The target was the ligand-binding domain of mouse ephrin type-A receptor 1: EVTLMDTSTAQGELGWLLDPPETGWSEVQQMLNGTPLYMYQDCPIQEGGDTDHWLRSNWIYRGEEASRIYVELQFTVRDCKSFPGGAGPLGCKETFNLFYMESDQDVGIQLRRPLFQKVTTVAADQSFTIRDLASGSVKLNVERCSLGHLTRRGLYLAFHNPGSCVALVSVRVFYQRCAETVH

The starting design was a 92-residue minibinder: GKPSPYQDENGNLSVPFLNIWYQAELKAADRFNEKELEEVIESVKQSIERAKKIYKKTGDPDYKRSIKELEKNLRELERTLERKRRERRRRQ

In silico complex, binder last:
Amino acid sequence: EVTLMDTSTAQGELGWLLDPPETGWSEVQQMLNGTPLYMYQDCPIQEGGDTDHWLRSNWIYRGEEASRIYVELQFTVRDCKSFPGGAGPLGCKETFNLFYMESDQDVGIQLRRPLFQKVTTVAADQSFTIRDLASGSVKLNVERCSLGHLTRRGLYLAFHNPGSCVALVSVRVFYQRCAETVH
Amino acid sequence: GKPSPYQDENGNLSVPFLNIWYQAELKAADRFNEKELEEVIESVKQSIERAKKIYKKTGDPDYKRSIKELEKNLRELERTLERKRRERRRRQ
Repeated sequence: EVTLMDTSTAQGELGWLLDPPETGWSEVQQMLNGTPLYMYQDCPIQEGGDTDHWLRSNWIYRGEEASRIYVELQFTVRDCKSFPGGAGPLGCKETFNLFYMESDQDVGIQLRRPLFQKVTTVAADQSFTIRDLASGSVKLNVERCSLGHLTRRGLYLAFHNPGSCVALVSVRVFYQRCAETVH
Repeated sequence: GKPSPYQDENGNLSVPFLNIWYQAELKAADRFNEKELEEVIESVKQSIERAKKIYKKTGDPDYKRSIKELEKNLRELERTLERKRRERRRRQ
């Protein structure tokens, strides 16, 4: 596997585009083994209905040699009934959506939503409750999917949150090299 | 794979990483009712105690740092709960 981008090995803040910039997705930091790890979290539990929160990656250079691109996500999702008395925020979800857009160049701060194509709805195998958090019984969900055959020099990923309380712990974009001839 | 920087030996999210979730709870704390806030406070207290046990056994500085951050979150959550209790008392 050849990694094109991996948030878990970034050398600093990720700086991804947030829409809205202050009330949706947030970049958060956690120190691990002396190294800060950066990730994104969004928990719109007070908005009372469907949300439209977007997170767009930086431009990811693909080059011209790799056509089939894969994405691996690691994430946790809070159970909608995790609040006392079983009440969650109105419109609470336990899924989010992955999108992508190809581009031959970095388009800067323009989100360009109409150009994004949906890859999949991402759902957790296990969501967690506040009691799971206390006991340490929070499983990390893993989703791997293909973006298919890409032809432009690079791409963007986007994550759409319609109302889930989610932490997107890591995002890895990669391709697989054909078997090498050994001589 | 099971071994990652985000997981403990049982495949669960490691304690240092839990701090981001309690930070999210703190950001939303003004919107919780008293019962919800009391449950979050109890959750963070239990996470602190678990982290202290692991730190005592391992000396891992990630756990020492996480304990300090969790204790800060706990203090802020407790301040929010006391404010809500005062507001309820004024309305009675």

Helix 1 lay across the target's strands, with binder F17 and I20 against target M39, and binder W21 among target T76, F128, L133 and C165–A167. In the preceding loop, binder Y6 rested on target L37 and V169, while binder L13 paired backbones with target V138. Helix 2 ran along target I130 and L133–S135, and helix 3 reached target M31–N33. Structures and outcomes alike were computed, with no experimental confirmation.

## Trial 1: P16L

Once P16L was in the sequence, predicted affinity was higher, and this became the baseline. In helix 1, leucine kept proline's backbone hydrogen bond to target Q30. Elsewhere, binder Y22 reached target I130 while other contacts lapsed, leaving no clear explanation for the gain.

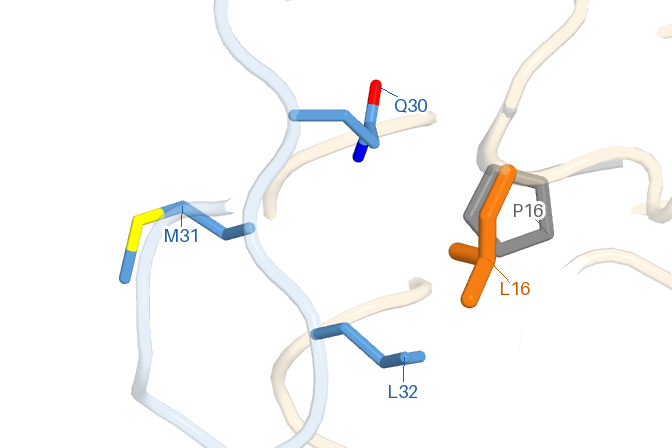
P16L beside target Q30, M31 and L32, with the old side chain gray, the new one orange and target residues blue. Throughout, dashed lines are the polar contacts of just the one model drawn; the description keeps to bonds found in a majority of the models.

## Trial 2: W21F, E25F, Q46E

There was reason to expect that W21F, E25F and Q46E together made binding neither stronger nor weaker, so the baseline stayed. Binder F21 lost tryptophan's hydrogen bond to target T76, and binder F25 traded a salt bridge with target R78 for packing against R78, F83 and L133. Binder position 46 still touched target A134. New nonpolar contact may have offset the lost polar bonds.

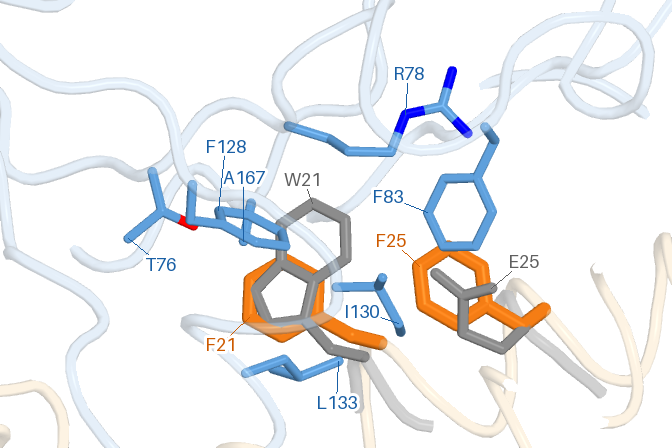
W21F and E25F among target T76, R78, F83, F128 and L133.

## Trial 3: I20F

The prediction for I20F was a neutral change, and it was set aside. Isoleucine had touched target V28 and hydrogen-bonded through its backbone to target Q41. The larger ring lay against target Q41, C43 and C165, apparently an even exchange.

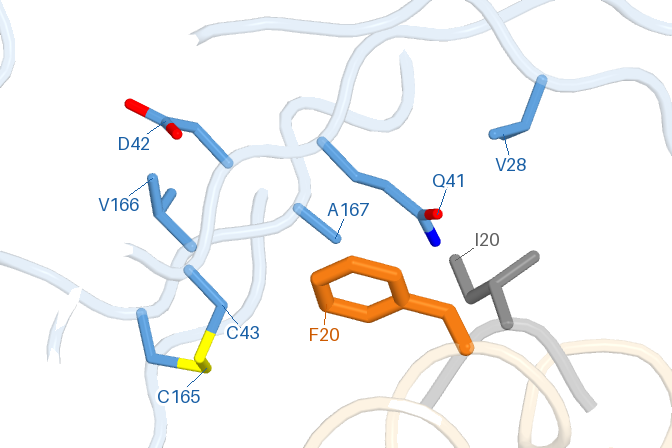
I20F near target V28, Q41, C43 and C165.

## Trial 4: L16P, L18A, R50K

Modelled binding strength for the L16P, L18A and R50K variant seemed lower than for the baseline, which was retained. Binder P16 only grazed target Q30, and the small A18 no longer reached target L133. Binder K50 stayed beside target S135 but lacked arginine's hydrogen bonds to the target backbone at L133 and A134. Any of these losses could have contributed.

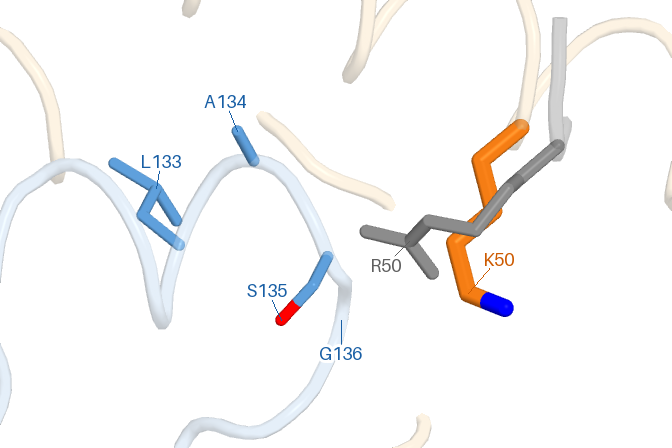
R50K beside target L133–G136.

## Trial 5: R50Y

With R50Y in the sequence, predicted affinity was lower, and the swap was dropped. Tyrosine leaned from helix 2 onto target S135 and G136 without bonding to the backbone of L133 and A134. Arginine can donate several hydrogen bonds, which probably suited the exposed carbonyls at this target helix's end.

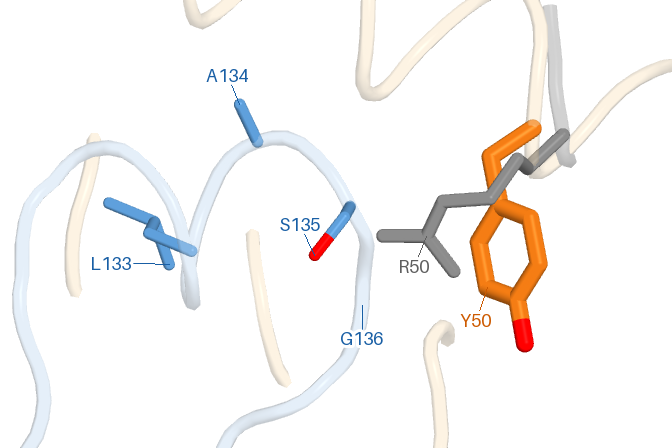
R50Y beside target L133–G136.

## Trial 6: N12E

N12E was expected to weaken binding and was not kept. The binder's loop asparagine had hydrogen-bonded to target K139 and the backbone of G136; glutamate bonded instead to the target backbone at V138 and K139. Binder S47 also lost its bond to target L133. Asparagine both donates and accepts hydrogen bonds, so it may have fitted this loop better than a longer, charged acceptor.

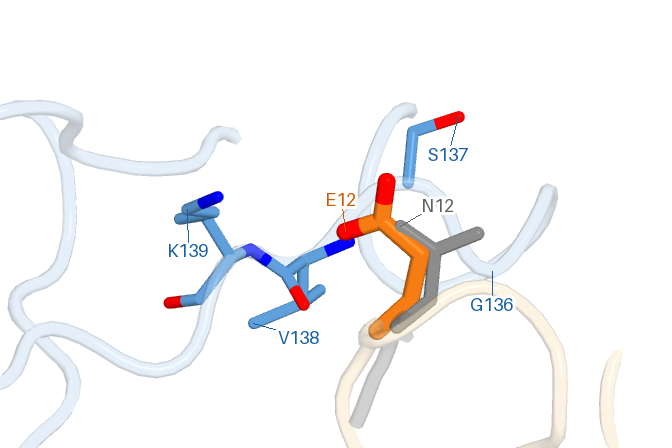
N12E alongside target G136–K139.

## Trial 7: I20F, W21F, E25M

Taken together, I20F, W21F and E25M were a slight predicted improvement and formed the next baseline. Binder F20 covered target Q41–C43, and binder F21 met target F128, L133 and C165. Binder M25 gave up the salt bridge to target R78 and lay against target F83 and I130. A more hydrophobic helix face plausibly suited this largely nonpolar patch, though no single swap could be credited.

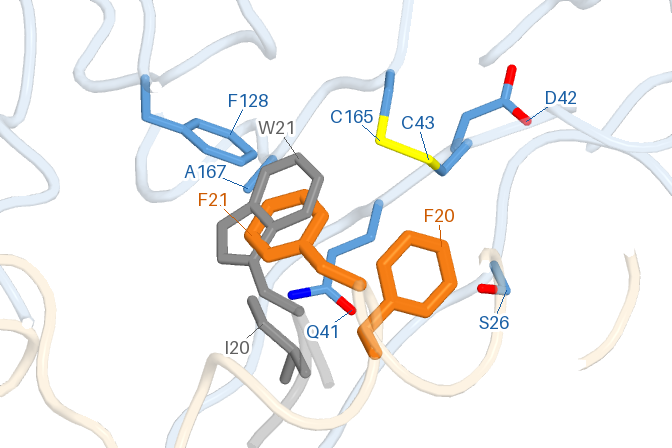
W21F and I20F among target Q41–C43, F128 and C165.

## Trial 8: F21M

Computed binding strength for the F21M variant seemed level with the baseline, so phenylalanine stayed. Methionine preserved the contacts with target F128, L133 and C165 and added C43. The pocket appeared to accept a flexible nonpolar chain as readily as a ring.

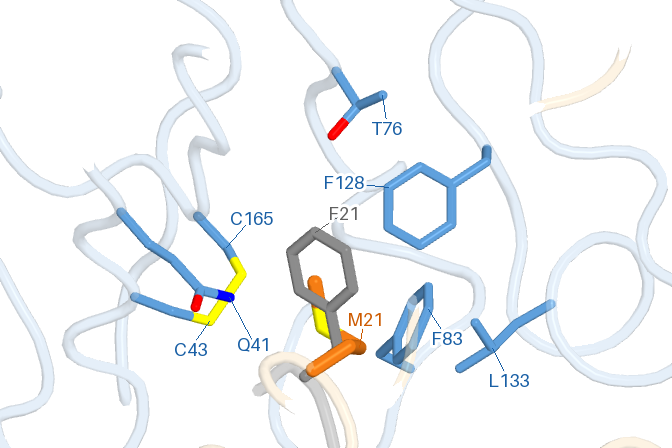
F21M among target C43, F128, L133 and C165.

## Trial 9: P5A, A24T, F32M

Once P5A, A24T and F32M were in place, predicted affinity was about unchanged, and none was kept. Binder A5 lost proline's contact with target L37, while binder T24 added a hydrogen bond to target R78. Binder M32 reached target P84 and G85 from a loop position that had lacked a steady partner in the baseline. Gains and losses may have cancelled.

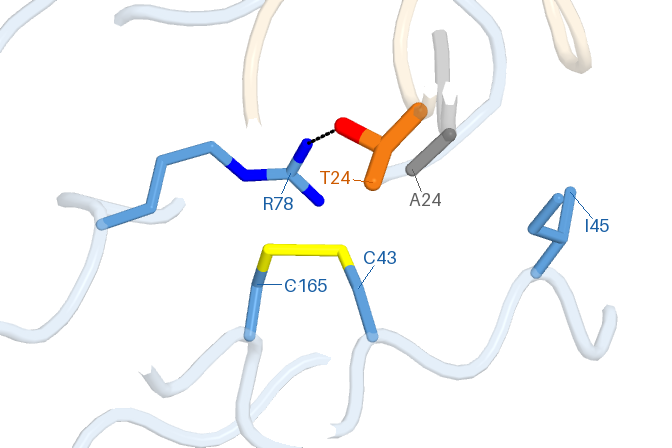
A24T near target C43, I45, R78 and C165.

## Trial 10: L13I, Y22Q, D62H

There was reason to expect that L13I, Y22Q and D62H made binding far weaker, and the baseline stood. Yet binder I13 kept its backbone pairing with target V138, binder Q22 still touched target L133, and binder H62 still met target M31. Branching near the backbone at 13 or losing the ring at 22 might have mattered, but the contacts did not explain so large a drop.

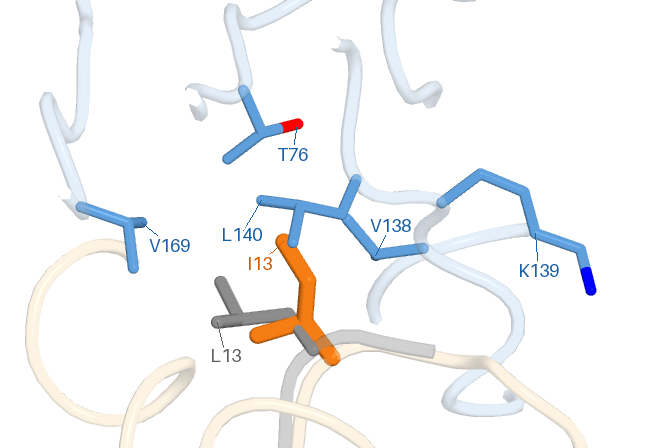
L13I beside target T76, V138, K139 and L140.

## Trial 11: Q7L, Q46E, S47L

The computed result for Q7L, Q46E and S47L was an improvement, and all were carried forward. Binder positions 7 and 46 kept their respective partners, target L140 and A134. Binder L47 lost serine's hydrogen bond to the backbone of target L133 and only brushed that region. Leucine at 7 may have matched the nonpolar L140 better than glutamine, but that swap was not isolated.

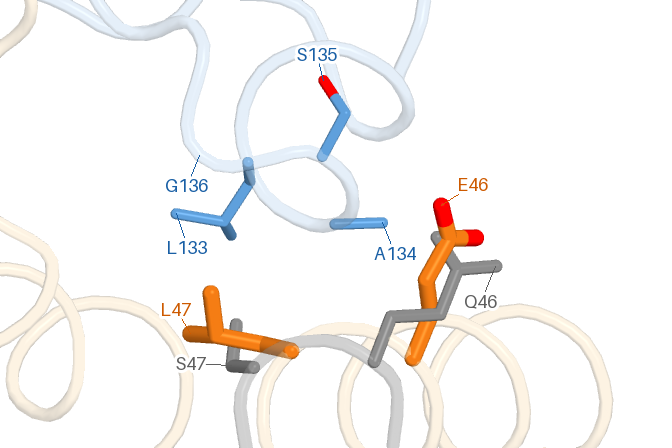
Q46E and S47L beside target L133–G136.

## Trial 12: N12H, E39Y

Predicted binding for the N12H and E39Y variant seemed on a par with the baseline, which stayed. Binder H12, able to donate like asparagine, hydrogen-bonded to the backbone of target G136. On helix 2, Y39 added target F83 and R131 to glutamate's contacts with P84 and I130. Binder F20 meanwhile lost target D42 and C43, perhaps offsetting the additions.

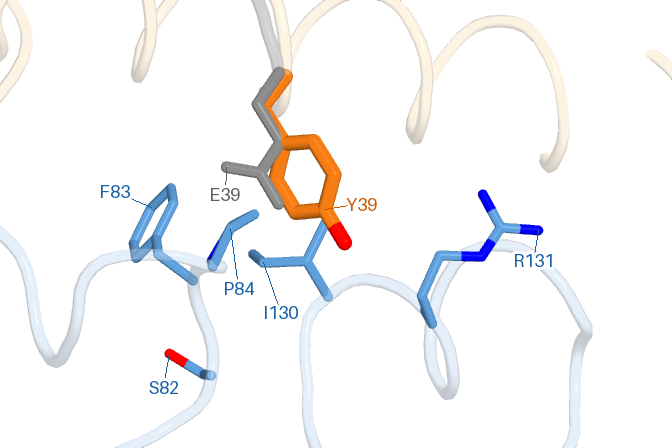
E39Y near target F83, P84, I130 and R131.

## Trial 13: F20I, E36D

With F20I and E36D introduced, expected affinity was essentially unchanged, and neither was adopted. Binder I20 regained target V28 and its backbone bond to target Q41, again suggesting that either hydrophobic residue would serve. On helix 2, the shorter D36 still touched target P84 and bonded to the backbone of G85.

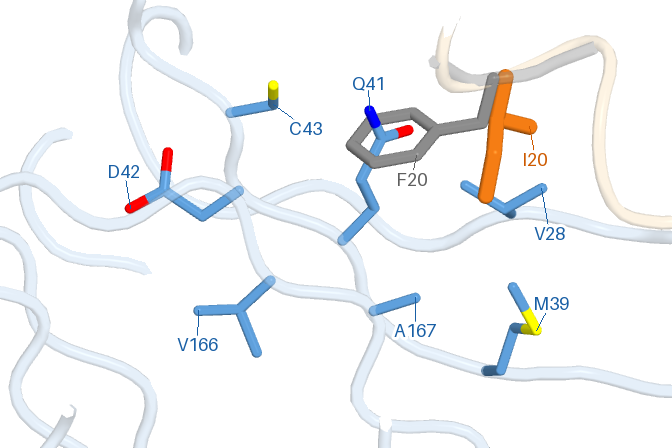
F20I near target V28 and Q41–C43.

## Trial 14: N33T, S66E

N33T and S66E were expected to make binding slightly stronger, and both entered the baseline. Binder loop position 33 had no consistent target contact before or after. On helix 3, E66 formed a hydrogen bond to target Q30 that serine had not made. Its longer reach was a plausible contribution, although the swaps were only tried together.

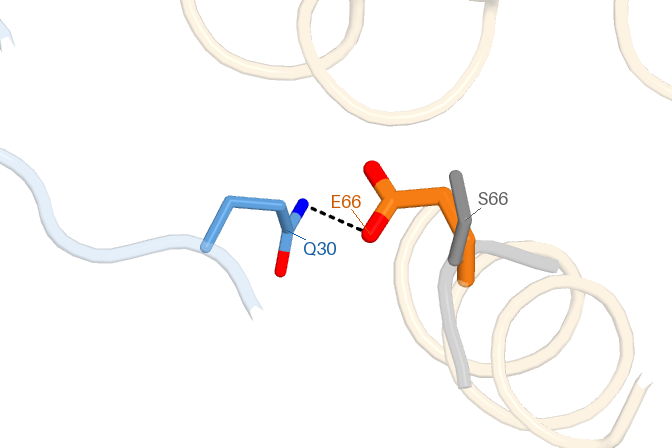
S66E beside target Q30.

## Trial 15: P5G, L16W, A28E

In sum, P5G, L16W and A28E were a large predicted setback and were discarded. Binder P5 had rested on target S8 and L37, binder L16 on target Q30, and binder A28 on target I45 and Q46. The variant could not be placed reliably on the target, so its contacts were unknown. A looser loop, crowding at 16, or bulk and charge at 28 were all possible causes.

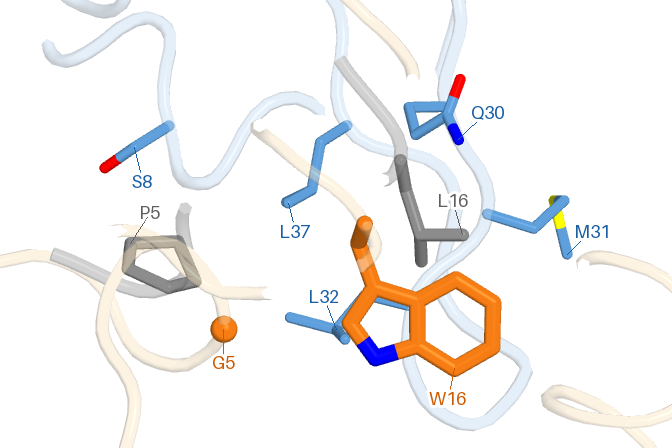
L16W and P5G with target S8, Q30, M31, L32 and L37.

## The resulting design

The best design came from trial 14: GKPSPYLDENGNLSVLFLNFFYQAMLKAADRFTEKELEEVIESVKELIERAKKIYKKTGDPDYKREIKELEKNLRELERTLERKRRERRRRQ

It carried Q7L, P16L, I20F, W21F, E25M, N33T, Q46E, S47L and S66E. It ranked far above the start, with a confidently predicted interface.

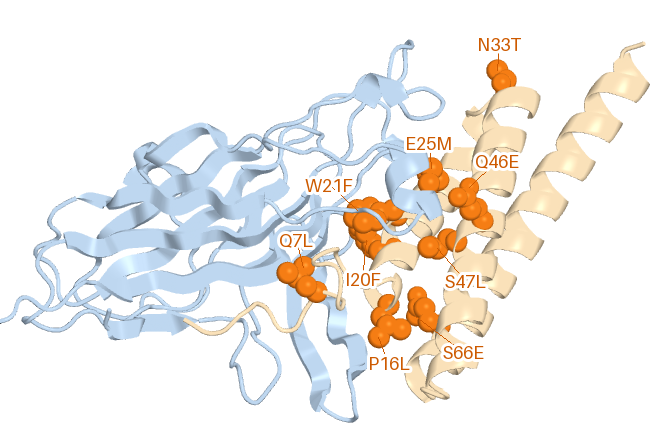
The whole final complex, with the target pale blue, the binder pale orange and side chains differing from the start as orange spheres.

## What the target wanted

The predictions favored a hydrophobic face on binder helix 1: phenylalanine or isoleucine at 20 against target Q41, phenylalanine or methionine at 21 against target F128, L133 and C165, and, as part of a group, methionine at 25 beside target F83. Leucine was preferred to proline at 16.

Around that face, they favored a binder loop with L13 paired to target V138, a side chain able to donate hydrogen bonds at 12, and possibly leucine at 7 against target L140. Arginine at binder 50 suited the target backbone around L133–S135, and glutamate at binder 66 may have helped by reaching target Q30.

The single swaps to avoid were N12E and R50Y. The predictions also went against L16P with L18A and R50K, and strongly against both L13I with Y22Q and D62H, and P5G with L16W and A28E, without singling out a cause within any group.